# Mutating a nanobody against a YdaS family helix-turn-helix protein

The target, a YdaS family helix-turn-helix protein from Laribacter hongkongensis: MTLAEYFKKHRGRRVPMAKAMGIDPVYLSQMSCGSKPVPVHRALQIADLTQGEVSVSELRSDLSWLEVKVDFAQAAGHTPRRSLPVAD

The starting nanobody (VHH): QVQLVESGGGVVQPGRSLRLSCAASGSGSIIYRMGWYRQAPGKQRELVASIGEFGGLTNYADSVKGRFTISRDNSKNTMYLQMNSLKPEDTAVYYCYALTFRITSSGTLEIYDYWGQGTQVTVSS

Folding the sequences together gives this model.
Amino acid sequence: MTLAEYFKKHRGRRVPMAKAMGIDPVYLSQMSCGSKPVPVHRALQIADLTQGEVSVSELRSDLSWLEVKVDFAQAAGHTPRRSLPVAD
Amino acid sequence: QVQLVESGGGVVQPGRSLRLSCAASGSGSIIYRMGWYRQAPGKQRELVASIGEFGGLTNYADSVKGRFTISRDNSKNTMYLQMNSLKPEDTAVYYCYALTFRITSSGTLEIYDYWGQGTQVTVSS
Repeated sequence: MTLAEYFKKHRGRRVPMAKAMGIDPVYLSQMSCGSKPVPVHRALQIADLTQGEVSVSELRSDLSWLEVKVDFAQAAGHTPRRSLPVAD
Repeated sequence: QVQLVESGGGVVQPGRSLRLSCAASGSGSIIYRMGWYRQAPGKQRELVASIGEFGGLTNYADSVKGRFTISRDNSKNTMYLQMNSLKPEDTAVYYCYALTFRITSSGTLEIYDYWGQGTQVTVSS
């Protein structure tokens, strides 16, 4: 579901969510209504706090791959890095 | 940079319990997911359990569901794995894992993963 739908379904969760994330509730409302983009790290926090009712791919459709289990192809001490454009 | 230190491994009899701990330390990093992986001799490393920053989105391997519980205490920056009803098949080196993000000055997200050194768990009579 969208973040806006989540807050309509679950009255009173916006302020506690913003507090847990360490952000202004106005900023959270702006992300919910689409007037501000959702940065990837905030998408991960929201998906976590909503128990997956609002998915990362719902908040950032370009990031459906982040729902992936991490593969153990790497040896210890060799960590692959990925770079992503941050949404405006 | 994040450092991960595992503890709580050991040798136990089948049916007993162990609790693994993973303490995370480092400056300037937010850890968005943590998890436990294990590797038995001659096998590939496999996901055991994972957990989000706020304790949501828990995931368990089918072989450990109902026996293992992952939890996280952000006040101590520590993740735990409670392992109950241990079986010989749980014998492995258990690795702590963390996923972090950094935003560069050029506006890109960089994704980092960190691994602990591992702690041995041996379930044997």

The site combined helical residues of the target, including H41, L44, Q45, D48 and L49, with a short strand from R82 to P85 and loop residues such as W65, L66 and R81. Numbering is sequential along each chain, with no antibody scheme applied.

Nobody measured binding; every structure and outcome here came from a computational prediction. Each variant was built on the best design so far and compared with it. The starting nanobody could not be placed on the target with confidence.

## 1. E53→K + N59→H

Predicted affinity decreased. These CDR2 mutations reversed a charge and added an imidazole ring, but neither design had a reliable pose, so contacts could not explain the drop. Both were discarded.

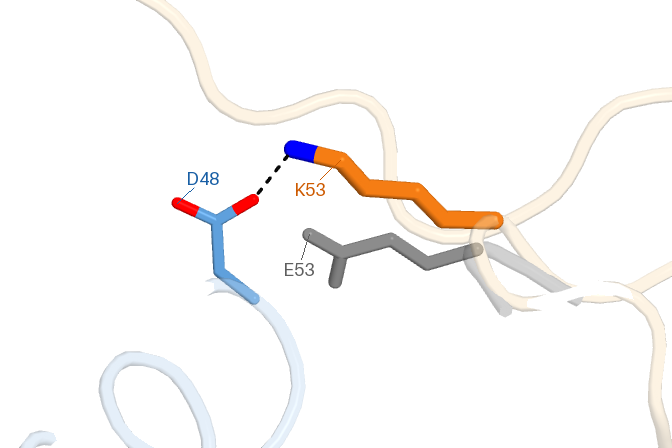
E53→K near target D48, with the old binder laid onto the new pose (old side chain gray, new orange, target residues blue). Throughout, dashed lines are the polar contacts of just the one model drawn; the description keeps to bonds found in a majority of the models.

## 2. L57→P + G107→N

This pair lowered predicted affinity and was dropped. Proline restricts the CDR2 backbone, and replacing glycine can stiffen CDR3, but with the pose still uncertain, neither could be singled out.

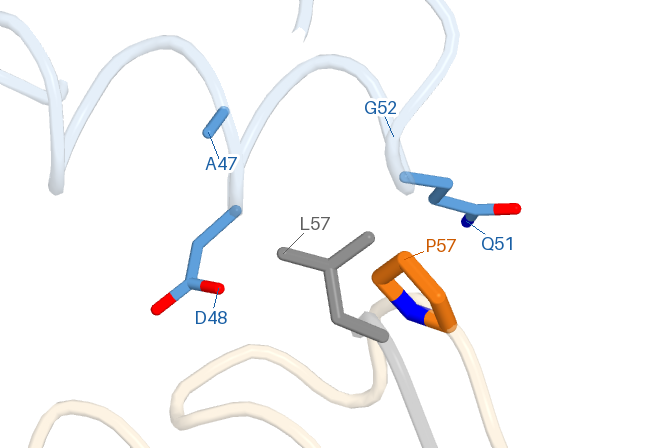
L57→P with target A47, D48, Q51 and G52.

## 3. T108→P

Predicted affinity fell, and T108 stayed. Proline removed a hydroxyl and a backbone NH from CDR3, though there was no dependable interface in which to judge either loss.

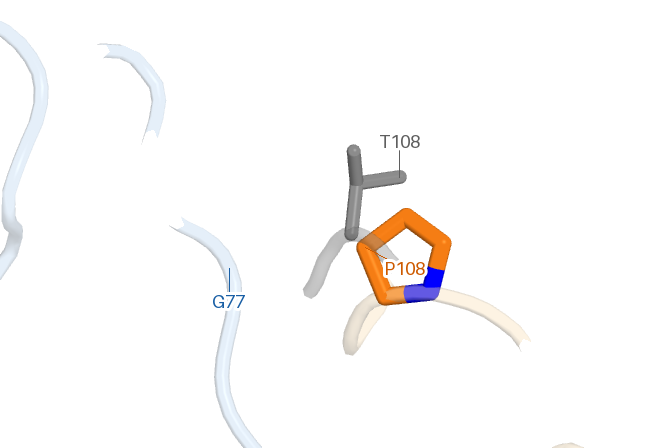
T108→P near target G77, with the old binder laid onto the new pose.

## 4. F101→T

Predicted affinity increased, making this the best design so far. The nanobody now had a defined pose, yet T101 in CDR3 only grazed target L44. The benefit was probably indirect: removing a bulky ring may have let the loop settle against the target.

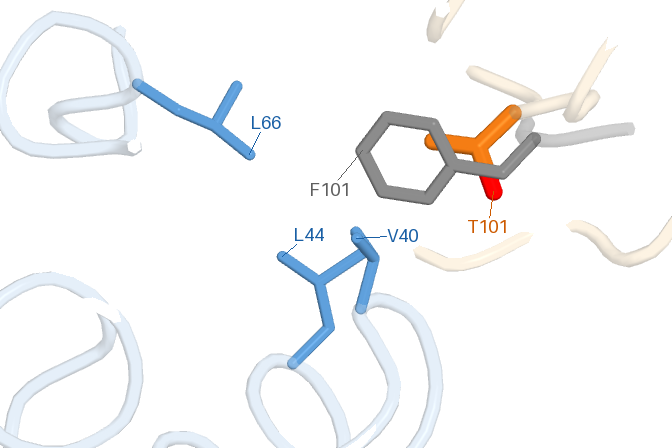
F101→T with target V40, L44 and L66.

## 5. Y112→N + D113→E

The result was a large decrease in predicted affinity. In CDR3, Y112 had rested on target P80 and D113 on target R81; afterwards, the pose was uncertain. Losing the ring or lengthening the acid could have been responsible, and neither mutation was kept.

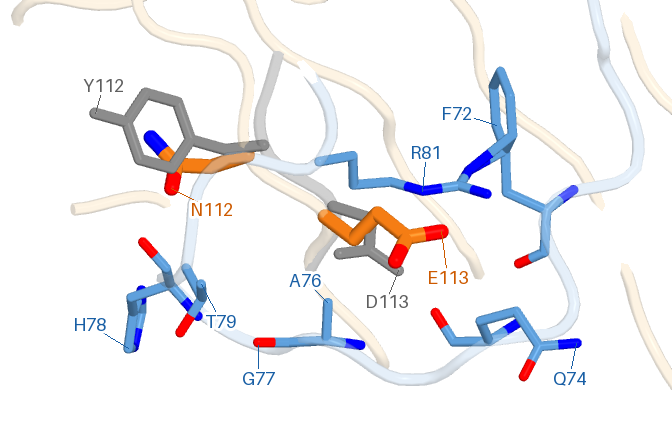
Y112→N + D113→E laid onto the earlier design's pose, near target F72, H78, T79 and R81.

## 6. F54→L + E110→M

Predicted affinity dropped sharply, and the pair was rejected. F54 in CDR2 had packed against target A20, Q45, D48 and L49, with a backbone hydrogen bond to D48, while E110 in CDR3 had touched target P80. The variant had no reliable pose, and the two effects could not be separated.

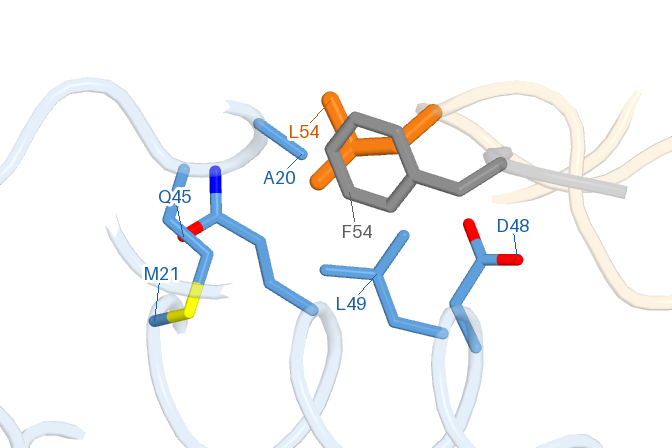
F54→L with target A20, M21, Q45, D48 and L49.

## 7. T108→I

Predicted affinity was essentially unchanged, so threonine stayed. The binder residue's contact moved from target L84 to S83. Both side chains are β-branched, and the hydroxyl apparently mattered little beside this strand.

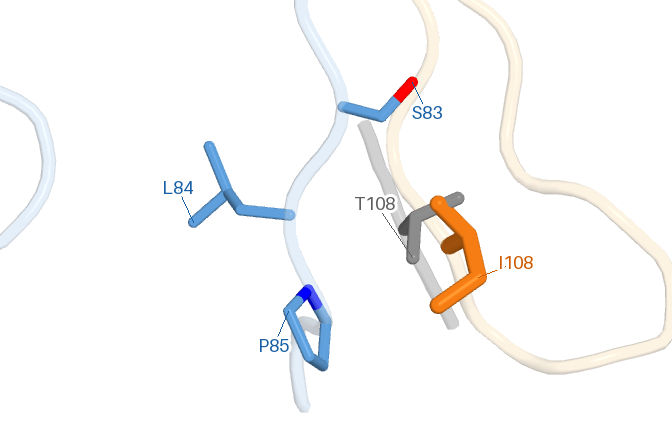
T108→I with target S83, L84 and P85.

## 8. L57→V + Y112→F

A steep decrease in predicted affinity ruled out this pair. L57 had lain against target A47, D48 and Q51, its backbone hydrogen-bonding to Q51, and Y112 had contacted target P80. Shortening one and taking the hydroxyl from the other left the pose unresolved; either might have been the cause.

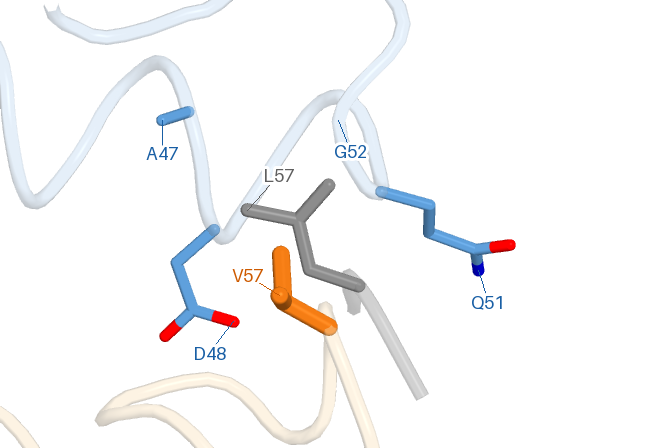
L57→V with target A47, D48, Q51 and G52.

## 9. G56→D

Predicted affinity decreased greatly, so the aspartate was not kept. The backbone of G56 in CDR2 had hydrogen-bonded to target D48, and the variant could no longer be placed reliably. Repulsion between two nearby carboxylates was a plausible reason.

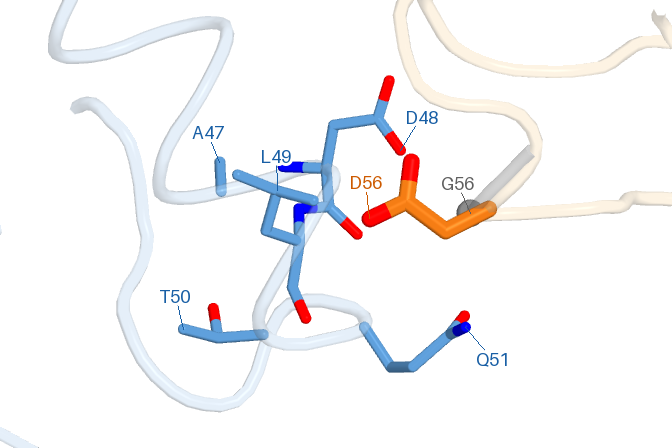
G56→D laid onto the earlier design's pose, beside target A47, D48, L49 and Q51.

## 10. L57→M

Methionine decreased predicted affinity, and leucine stayed. No dependable pose remained to replace the contacts with target A47, D48 and Q51. Since methionine is also hydrophobic, the branched shape of leucine probably mattered.

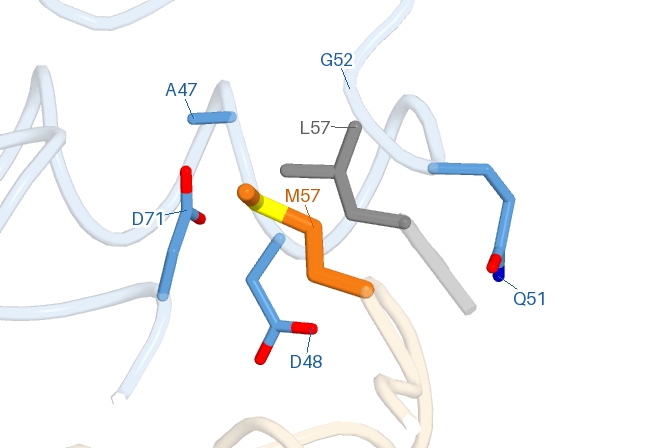
L57→M with target A47, D48, Q51, G52 and D71.

## 11. L109→I + Y112→F

Predicted affinity fell heavily, and both mutations were discarded. L109 in CDR3 had packed against target V40, W65 and V86 and formed a backbone-to-backbone hydrogen bond with L84, while Y112 had sat on target P80. The pose became uncertain. Isoleucine may have fitted that hydrophobic patch poorly, but Y112→F, shared with variant 8, was also a suspect.

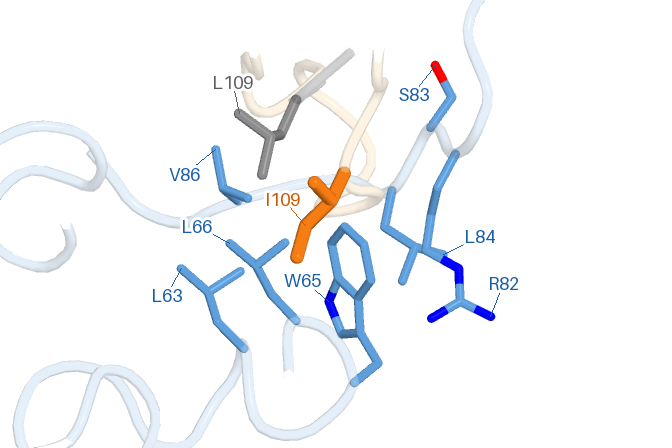
L109→I laid onto the earlier design's pose, with target W65, L66, L84 and V86.

## 12. S50→T + F54→L

Predicted affinity increased substantially, and this became the best design so far. In CDR2, S50 had just brushed target D71, whereas T50 made no consistent contact. L54 kept the packing on target Q45 and L49 and the backbone bond to D48, gave up packing on A20 and D48, and reached M21. Binder E53 also gained contact with target H41.

F54→L had appeared in variant 6 too, so its effect evidently depended on, or was masked by, the accompanying mutation.

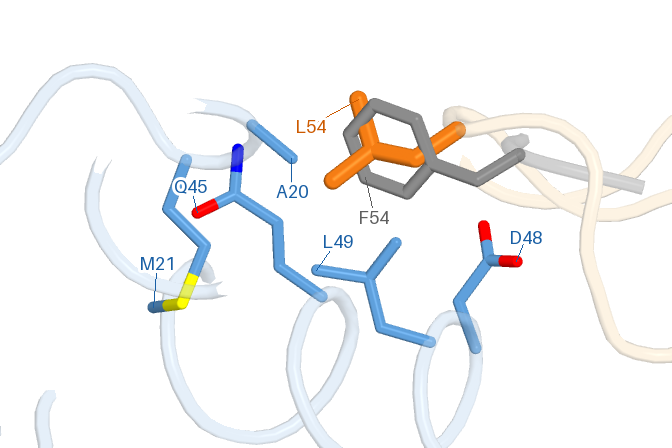
F54→L, here alongside S50→T, with target A20, M21, Q45, D48 and L49.

## 13. L54→F

This reversion caused a large decrease in predicted affinity, so L54 was retained. The leucine's contacts with target M21, Q45, D48 and L49 gave way to an uncertain pose. With T50 present, leucine was strongly favored, perhaps because it fitted against the helices more easily than a rigid ring. S50→T alone could not account for the previous gain.

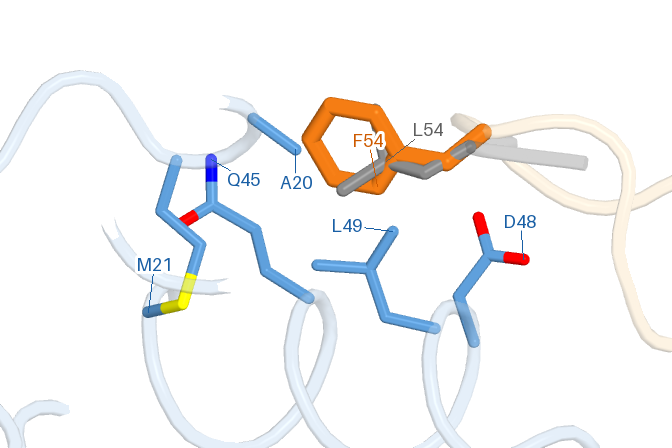
L54→F with target A20, M21, Q45, D48 and L49.

## 14. D113→Y

Predicted affinity went down, and D113 stayed. In the best design so far, it touched target H78 and hydrogen-bonded to both H78 and the T79 backbone. Tyrosine packed against target A73, H78 and P80 but made none of those bonds. The wider packing apparently did not compensate, even with a new backbone bond from binder T58 to target Q51.

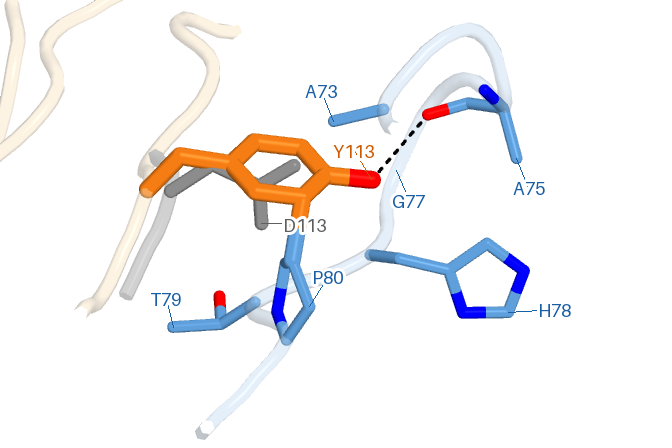
D113→Y with target A73, H78, T79 and P80.

## 15. G56→R

Arginine increased predicted affinity and was carried forward. It kept the backbone bond to target D48 and added packing on D48 and L49. Binder G55 and L57 gained backbone bonds to D48, and I111 paired with the backbone of target R82. In exchange, L54 lost target M21, and L57 lost A47 and its bond to Q51.

Together with variant 9, this suggested that positive charge suited the surroundings of D48, although no salt bridge was modelled there.

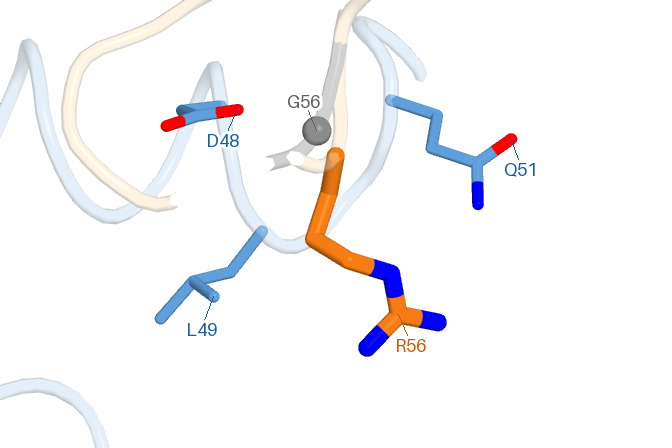
G56→R with target D48, L49 and Q51.

## 16. I111→A

Predicted affinity decreased, so I111 was kept. This CDR3 isoleucine had packed on target W65 and L66. Alanine still touched W65 and held the backbone bond to R82, adding another to R81, but no longer reached L66. Elsewhere, binder W115 gained target F72, while T108 lost its packing on S83 and D113 on T79. The smaller side chain probably left the hydrophobic patch underfilled.

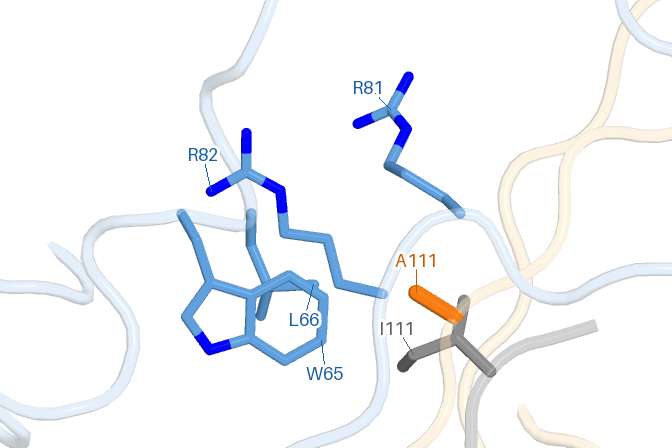
I111→A with target W65, L66, R81 and R82.

## The final design and what the target wants

Variant 15 was the best overall, carrying S50→T + F54→L + G56→R + F101→T. Its predicted affinity was far higher than that of the starting design, although confidence in the modelled interface was only moderate.

Its sequence: QVQLVESGGGVVQPGRSLRLSCAASGSGSIIYRMGWYRQAPGKQRELVATIGELGRLTNYADSVKGRFTISRDNSKNTMYLQMNSLKPEDTAVYYCYALTTRITSSGTLEIYDYWGQGTQVTVSS

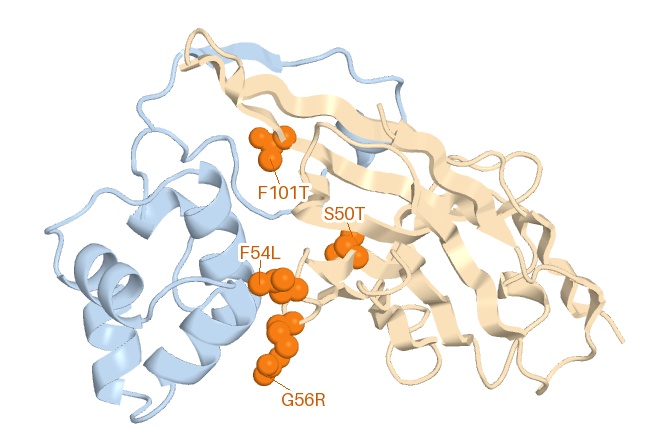
The whole final complex, with the target pale blue, the binder pale orange and side chains that differ from the start as orange spheres.

The predictions favored a CDR2 wrapped around target D48, with backbone hydrogen bonds from binder residues 53 through 57. The preferred side chains were leucine at 54 (alongside T50) against target Q45 and L49, arginine at 56, and leucine at 57 against D48 and Q51. Binder E53 also hydrogen-bonded to target H41.

In CDR3, the predictions favored backbone pairing of G107, L109 and I111 with target V86, L84 and R82, with the hydrophobic side chains of L109 and I111 covering the patch around W65. Polar contacts completed the interface: E110 formed a salt bridge with target R81, Y112 hydrogen-bonded to it, and D113 hydrogen-bonded to T79. Threonine was preferred to phenylalanine at 101, while 108 tolerated threonine or isoleucine.

The predictions argued against aspartate at 56, methionine at 57, proline at 108, alanine at 111, tyrosine at 113, and phenylalanine at 54 alongside T50. Positions 109, 110 and 112 were changed only in pairs, so the case for leaving them alone was less certain.